# Mutations in a helical minibinder against a MoaF-like protein

The starting design is a 63-residue minibinder whose two helices lie across the strands and neighbouring loops of a MoaF-like domain-containing protein from Bacteroidota.

Target sequence: MKRMKKIGTLLILSGLFASCGNNQQQEKCTTTETADAKDYALIGKKGISTFPDMKAEISYASDSTMHWKTTNSKGEITEGDEKFSYEKLTDHLHFLNWVEENGYVISVVINTKDKKVNAFVTYADEKARGKRGSIAREGKFEFIK

Starting design: SDEELDEEIEAIIKRNLPEASESFAEMLRDEYGASPEEREEELEQFMASIRKMLREALREDRQ

In silico complex, binder last:
């Protein structure tokens, strides 16, 4: 049974999007979504994260499961399902973490208002200190239908 | 204040990263033969990177 499994990387590259509104944090006792504003809610929606040489289309089916589909610059598509941990940090910030089968450890913060995604990925690299390489990336985030 | 933000970030990490940080340490120990000292150093760097990402995101959201 041969299976081409590209459970590799959601390859995530940085962008130059750093704008943040003057929105005051409502973090005192507002750990729940008071507006129930689906414009900024992530779960139950689809989004596309765009980095310089790849795009990741992700359906956030629940607060612990997603279906991802990536298209590289050659048009090659890989896709899969992944489990993650999720917390909504503010009305606009979403913190996701997961470990992929290939040993990649991925942490992501999505700002659904400023349309920005930041990712930190670690992976095996025998040449690196501690034999782990890492990469920090910023990209653009948009909801899609 | 910066100290209050740092405490908030540590709480976020405690809630969200126990599985990820343990998996990271386990891979360092089991797959690559990292010493206890190497493992601790890499985990500290991993956590520092996560703290930096969270701090920047929260600061920007508060502006």
């Amino acid at each position: 049974m041969k299976r081409m499994k590209k459970i590799g990387t959601l390859l995530i590259l940085s962008g130059l999007f750093a704008s943040c509104g003057n929105n005051q944090q409502q973090e005192k006792c507002t750990t729940t979504e008071t507006a129930d504003a689906k414009d900024y809610a992530l779960i139950g929606k689809k989004g596309i994260s765009t980095f310089p040489d790849m795009k990741a289309e992700i359906s956030y089916a629940s607060d612990s499961t997603m279906h991802w589909k990536t298209t590289n610059s050659k048009g090659e598509i890989t896709e899969g399902d992944e489990k993650f941990s999720y917390e909504k940090l503010t009305d606009h910030l979403h913190f996701l973490n997961w470990v992929e089968e290939n040993g990649y450890v991925i942490s992501v913060v999505i700002n659904t208002k400023d349309k920005k995604v930041n990712a930190f990925v670690t992976y095996a690299d025998e040449k690196a200190r501690g034999k782990r390489g890492s990469i920090a990336r910023e990209g653009k985030f948009e909801f899609i239908k | 204040s910066d100290e209050e933000l740092d405490e908030e970030i540590e709480a976020i990490i405690k809630r969200n990263l126990p599985e990820a940080s343990e998996s990271f340490a386990e891979m360092l120990r089991d797959e690559y033969g990292a010493s206890p000292e190497e493992r601790e150093e890499e985990l500290e760097q991993f956590m520092a990177s996560i703290r930096k990402m969270l701090r920047e995101a929260l600061r920007e959201d508060r502006q």

On the first helix, binder Ile12, Leu17 and Phe24 rest on target Phe95, Asn97 and Val105, respectively. On the second, binder Phe46, Ser49, Ile50 and Met53 gather around target Phe120, while Ala57 and Leu58 cover target Leu93. Salt bridges join binder Arg15 to target Glu87 and binder Glu60 to target Lys116.

All structures and outcomes here come from computed predictions, not from measurements. Each candidate is made from, and compared with, the best design so far, called the working design.

## Asn16Gln/Met27Tyr

Asn16Gln/Met27Tyr is predicted to leave the interaction with the target about as it is. Gln16 keeps the asparagine's hydrogen bond to target Glu87 and its contact with Phe95. Where Met27 meets only target Gly103, Tyr27 also reaches Ala124 and hydrogen-bonds to the Asn102 backbone. The added contacts bring no clear benefit, and the starting design remains the working design.

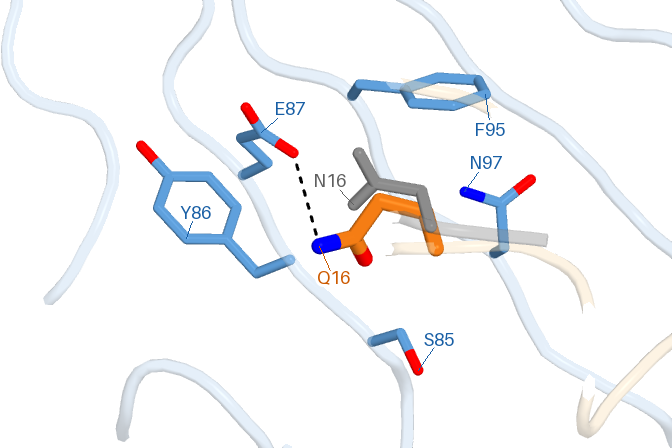
Asn16Gln is shown with the old side chain in gray, the new one in orange, and target residues including Ser85, Glu87 and Phe95 in blue. Only one of the repeated predictions is pictured each time, with dashes for its possible hydrogen bonds; only those that persist from model to model count as bonds in the text.

## Asn16Gln/Met27Tyr/Ala34Phe

Predicted affinity following Asn16Gln/Met27Tyr/Ala34Phe increases relative to the working design. In the loop between the helices, Ala34 has no stable contact, whereas Phe34 lies against target Arg129. The binder shifts, and that arginine gains a salt bridge with binder Glu38 and a hydrogen bond to the backbone of binder Tyr32. Gln16 adds a hydrogen bond to target Ser85.

Only Ala34Phe separates this candidate from the previous one, so it accounts for the gain in this background. The aromatic ring plausibly holds the arginine where polar partners can reach it. All three mutations are carried forward.

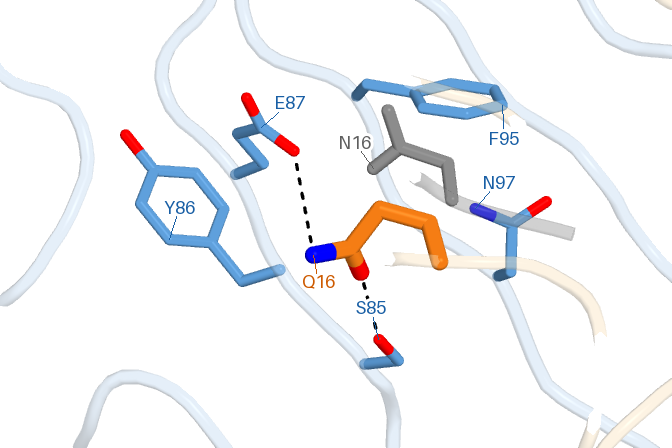
Asn16Gln is shown beside target Ser85, Glu87, Phe95 and Asn97.

## Ser49Gly

If Ser49Gly is made, binding is likely to be better. Ser49, on the second helix, sits against target Phe120, which glycine only grazes. The contacts do not explain the gain, and glycine usually destabilizes helices, though removing the side chain may ease crowding beside the ring. Gly49 joins the working design.

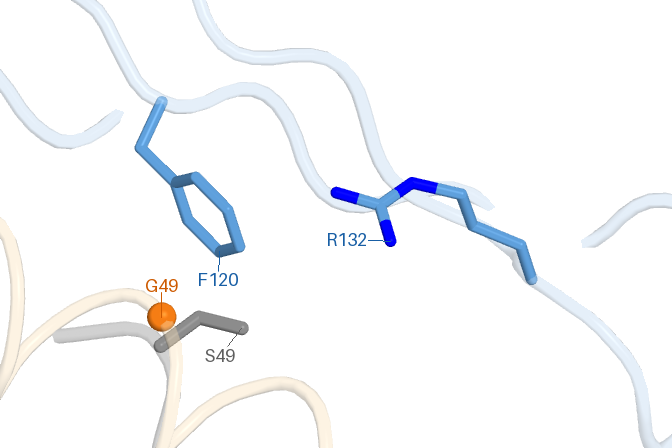
Ser49Gly is shown with target Phe120 and Arg132.

## Arg15Thr/Ala20Met/Phe46Tyr

The predicted effect of Arg15Thr/Ala20Met/Phe46Tyr is to weaken the interaction greatly. Short, neutral Thr15 loses the salt bridge to target Glu87. Met20 reaches target Asn97, and Tyr46 adds contact with target Phe120 and a hydrogen bond to Ser107. The lost charge pair is a plausible cause, but either larger side chain could also fit poorly. The candidate is dropped.

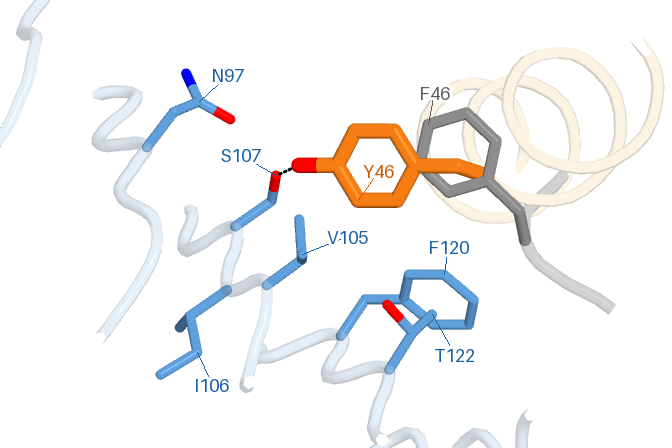
Phe46Tyr is shown among target Val105, Ser107, Phe120 and Thr122.

## Leu17Ala

Computed affinity following Leu17Ala decreases sharply. Leu17 reaches from the first helix to target Asn97, while alanine makes no lasting contact. Further along, binder Phe24 loses target Thr122 and Tyr123, and binder Tyr27 loses its hydrogen bond to target Asn102. The leucine's bulk therefore appears to help seat the helix, and it is retained.

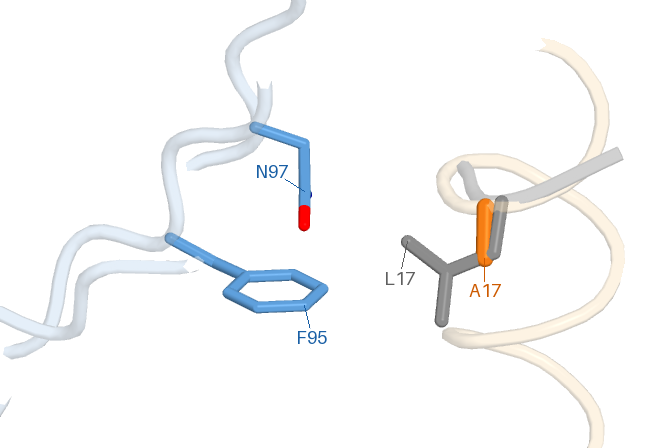
Leu17Ala is shown opposite target Phe95 and Asn97.

## Glu38Gln/Leu54Met/Asp61Glu

With Glu38Gln/Leu54Met/Asp61Glu, binding is expected to be much poorer. Met54 still meets target Phe95, and Glu61 preserves the hydrogen bonds to target Thr90 and His92. Neutral Gln38, however, gives up the salt bridge to target Arg129, which also loses its bond to the backbone of binder Tyr32. This points to the charge at position 38 without isolating it. The working design stands.

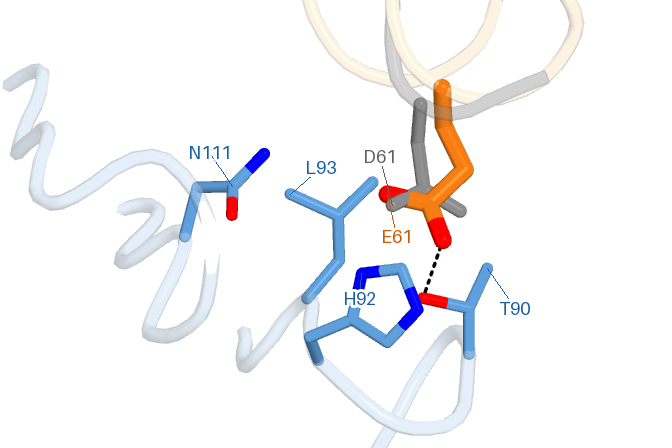
Asp61Glu is shown with target Thr90, His92, Leu93 and Asn111.

## Leu17Met/Met53Leu

Leu17Met/Met53Leu weakens the modelled interaction. Met17 keeps target Asn97 and adds Phe95. On the second helix, the shorter, branched Leu53 picks up target Val108 but no longer reaches Phe120. Binder Gln16 and Glu42 also lose hydrogen bonds to target Ser85 and Gly130, respectively. Both mutations preserve hydrophobicity, so shape at either site may be responsible, and neither is kept.

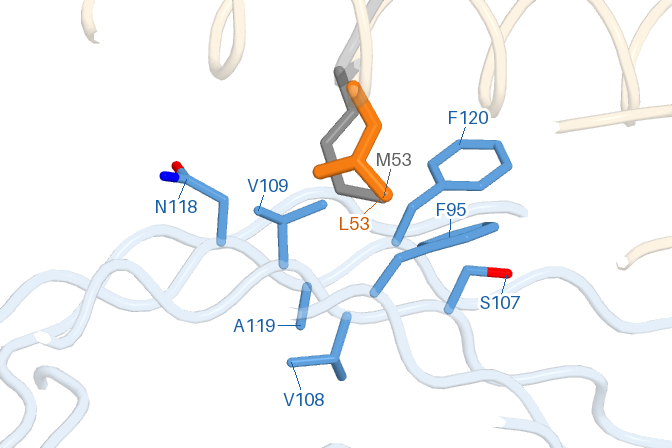
Met53Leu is shown over target Ser107, Val108, Val109, Asn118 and Phe120.

## Phe34His/Glu38Lys

Against the working design, predicted affinity following Phe34His/Glu38Lys falls steeply. Phe34 and Glu38 both engage target Arg129, and neither replacement holds any steady contact. Histidine offers a smaller, more polar ring, and lysine would be expected to repel the arginine. Their separate costs are unresolved, and the pair is discarded.

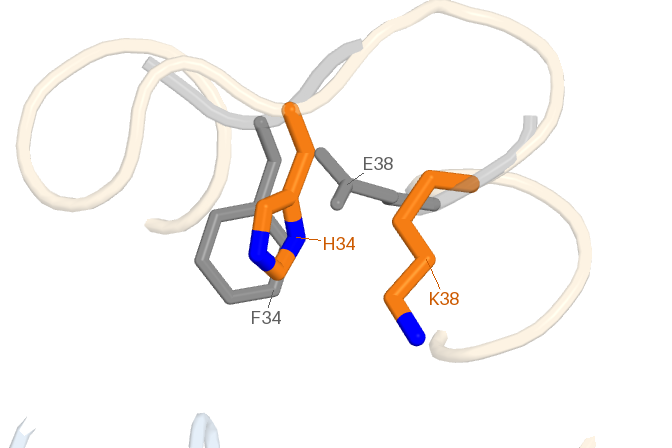
Phe34His/Glu38Lys is shown with the old binder laid onto the new pose and no target residue near enough to draw.

## Tyr27Met/Ile50Met/Asp61Glu

If Tyr27Met/Ile50Met/Asp61Glu is made, binding is predicted to be far poorer. Lacking the tyrosine hydroxyl, Met27 loses the hydrogen bond to the backbone of target Asn102. Position 50 trades target Phe120 for Phe95, and Glu61 bonds to target His92 but no longer to Thr90. Binder Leu17 and Phe24 also lose packing, suggesting a broad disturbance that cannot be assigned to one mutation. None is adopted.

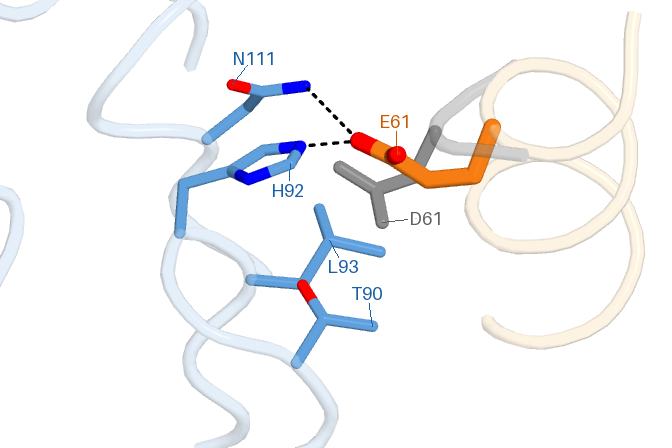
Asp61Glu is shown near target Thr90, His92 and Leu93.

## Arg15His

The main point about Arg15His is that it greatly weakens the predicted interaction. Arg15 pairs with target Glu87, but the candidate cannot be placed reliably on the target, so its contacts are unknown. Histidine is shorter and mostly uncharged at neutral pH, making loss of that pair a reasonable inference, consistent with the Thr15 candidate. Arg15 stays.

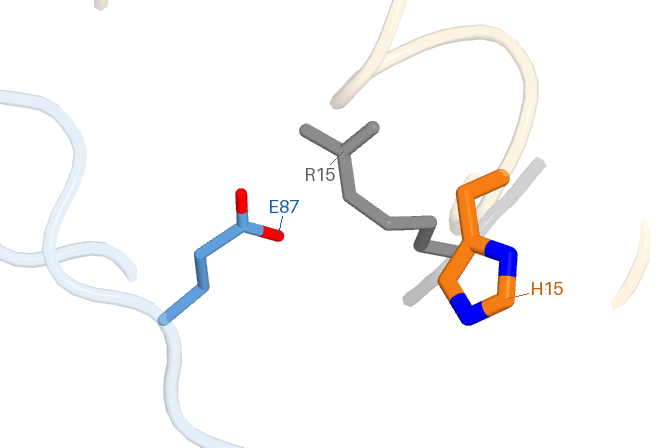
Arg15His is shown near target Glu87, with the candidate laid onto the earlier design's pose.

## Ala20Tyr/Gly49Asp

Modelled affinity following Ala20Tyr/Gly49Asp decreases by a wide margin. Both original residues only skim the target. Tyr20 now presses against target Asn97, Trp98 and Val99 and bonds to the Ser85 backbone, while Asp49 meets target Phe120 and forms a salt bridge with Arg132. Meanwhile, binder Gln16 loses its hydrogen bond to target Glu87, and binder Phe24 and Leu28 lose packing. Added bulk at either site may displace more useful contacts, and the small residues are retained.

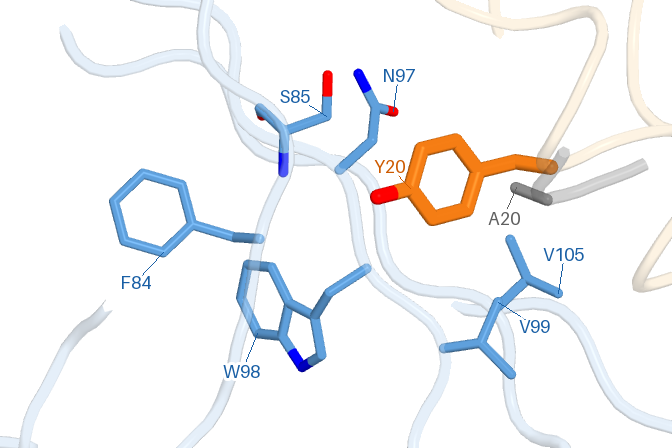
Ala20Tyr is shown with target Ser85, Asn97, Trp98 and Val99.

## Ser23Lys/Phe46Met

With Ser23Lys/Phe46Met, binding is expected to be better. Both positions keep their partners, Lys23 on target Val99 and Met46 on target Val105 and Thr122. The gains lie along the second helix, where binder Ile50 now meets target Phe95 and Ser107, and binder Met53 adds target Val108. Flexible methionine may let this helix settle more snugly than a rigid ring does, although Lys23 could also contribute. Both enter the working design.

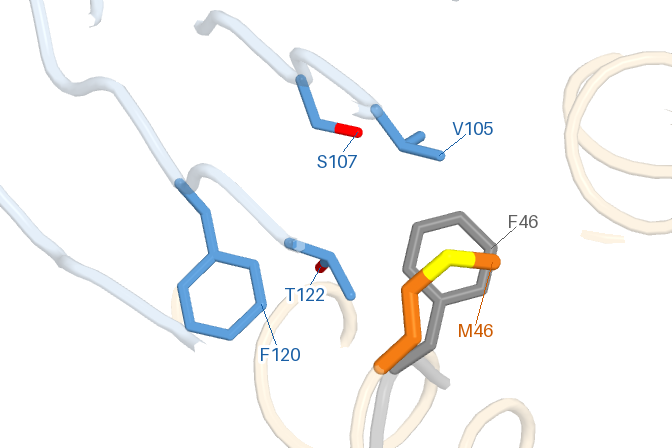
Phe46Met is shown against target Val105, Ser107, Phe120 and Thr122.

## Phe24Tyr/Ile50Val/Asp61Ala

Phe24Tyr/Ile50Val/Asp61Ala leaves the computed interaction essentially unchanged in strength. Tyr24 keeps target Val105 and Thr122 and hydrogen-bonds to the Tyr123 backbone. The smaller Val50 holds target Phe95 but loses Ser107, and Ala61 forfeits the hydrogen bonds to target Thr90 and His92. Either those bonds contribute little or gains and losses cancel. The working design is unchanged.

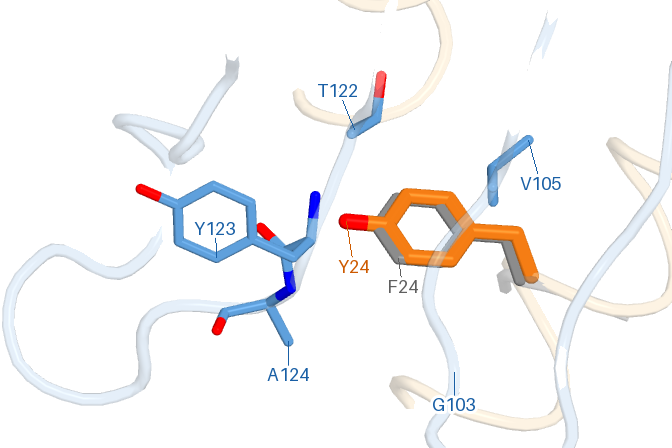
Phe24Tyr is shown beside target Val105, Thr122 and Tyr123.

## Tyr27Thr/Glu41Tyr/Met46Asn

Predicted affinity following Tyr27Thr/Glu41Tyr/Met46Asn drops far below that of the working design. Thr27 keeps target Gly103 but falls short of Asn102 and Ala124. Position 41 only brushes target Gly130 with either side chain. Asn46 hydrogen-bonds to target Thr122 but leaves Val105, placing a polar amide at a partly hydrophobic site. Positions 27 and 46 are thus the likelier causes, and the candidate is set aside.

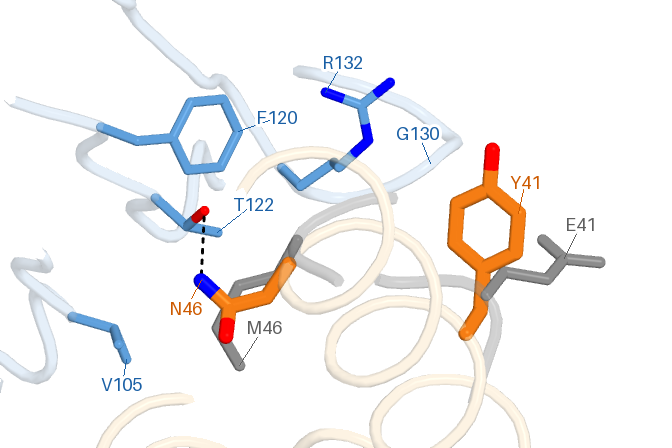
Glu41Tyr/Met46Asn is shown with target Val105, Thr122, Gly130 and Arg132.

## Met53Leu/Asp61Ala

If Met53Leu/Asp61Ala is made, predicted binding is comparable. Leu53 retains target Ser107, Val109 and Asn118 while losing Val108, Ala119 and Phe120. Ala61 rests on target Leu93 without the aspartate's hydrogen bonds, which again appear dispensable. Tolerance of Leu53 hints that Leu17Met is the costlier half of Leu17Met/Met53Leu, although the backgrounds differ. The working design keeps Met53 and Asp61.

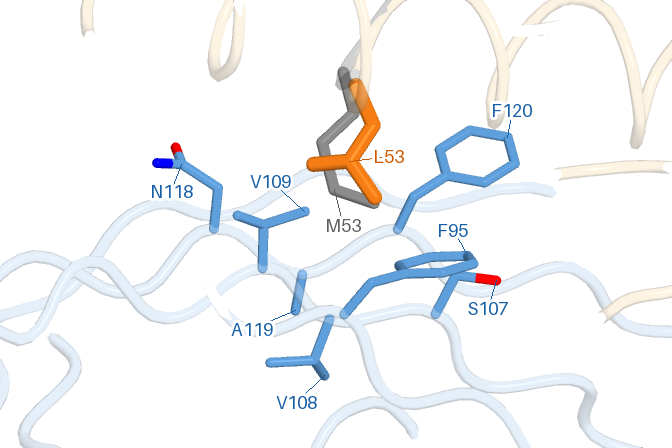
Met53Leu is shown among target Ser107, Val109, Asn118 and Phe120.

## Met46Ile

Met46Ile is predicted to weaken the interaction. Isoleucine touches target Val105 and Thr122, as methionine does. However, binder Phe24 loses target Thr122 and Tyr123, and binder Leu28 loses target Ala124. A new salt bridge from binder Glu42 to target Arg132 does not compensate. Branching close to the backbone may disturb the neighbouring helix, and Met46 is retained.

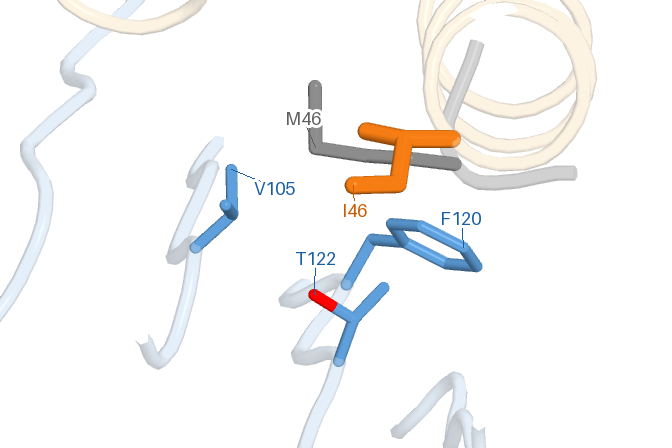
Met46Ile is shown with target Val105, Phe120 and Thr122.

## Asn16Gln/Ser23Lys/Met27Tyr/Ala34Phe/Phe46Met/Ser49Gly

The best design overall combines these six mutations. It is predicted to bind far better than the starting design, and its interface is modelled with confidence.

Final design: SDEELDEEIEAIIKRQLPEASEKFAEYLRDEYGFSPEEREEELEQMMAGIRKMLREALREDRQ

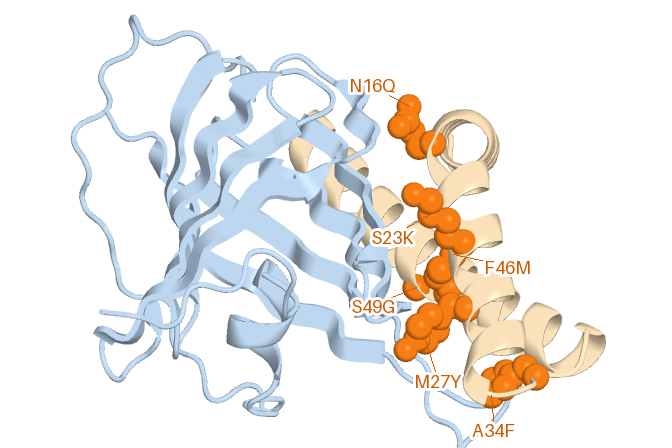
The final complex is shown with the target in pale blue, the binder in pale orange, and side chains that differ from the start as orange spheres.

## What the target wants from a binder

The predictions favor a hydrophobic face on the target's strands, built from binder Ile12, Leu17, Phe24, Met46, Ile50, Met53 and Leu54. Position 17 does best with leucine's bulk. At position 46, flexible methionine outperforms isoleucine, and candidates carrying tyrosine or asparagine fare poorly. Positions 24, 50 and 53 appear to accept some conservative changes, and position 61 tolerates alanine in the combinations tested.

Around that face, the predictions favor binder Arg15 opposite target Glu87, and an aromatic ring at position 34 with an acid at 38 around target Arg129. Tyr27 brings no clear gain when first introduced, but both candidates that remove it, alongside other mutations, do much worse. Small residues appear to suit positions 20 and 49. The changes to avoid are removing the charges at 15 and 38, shortening Leu17, and enlarging those small residues, even when the larger side chains add hydrogen bonds or salt bridges.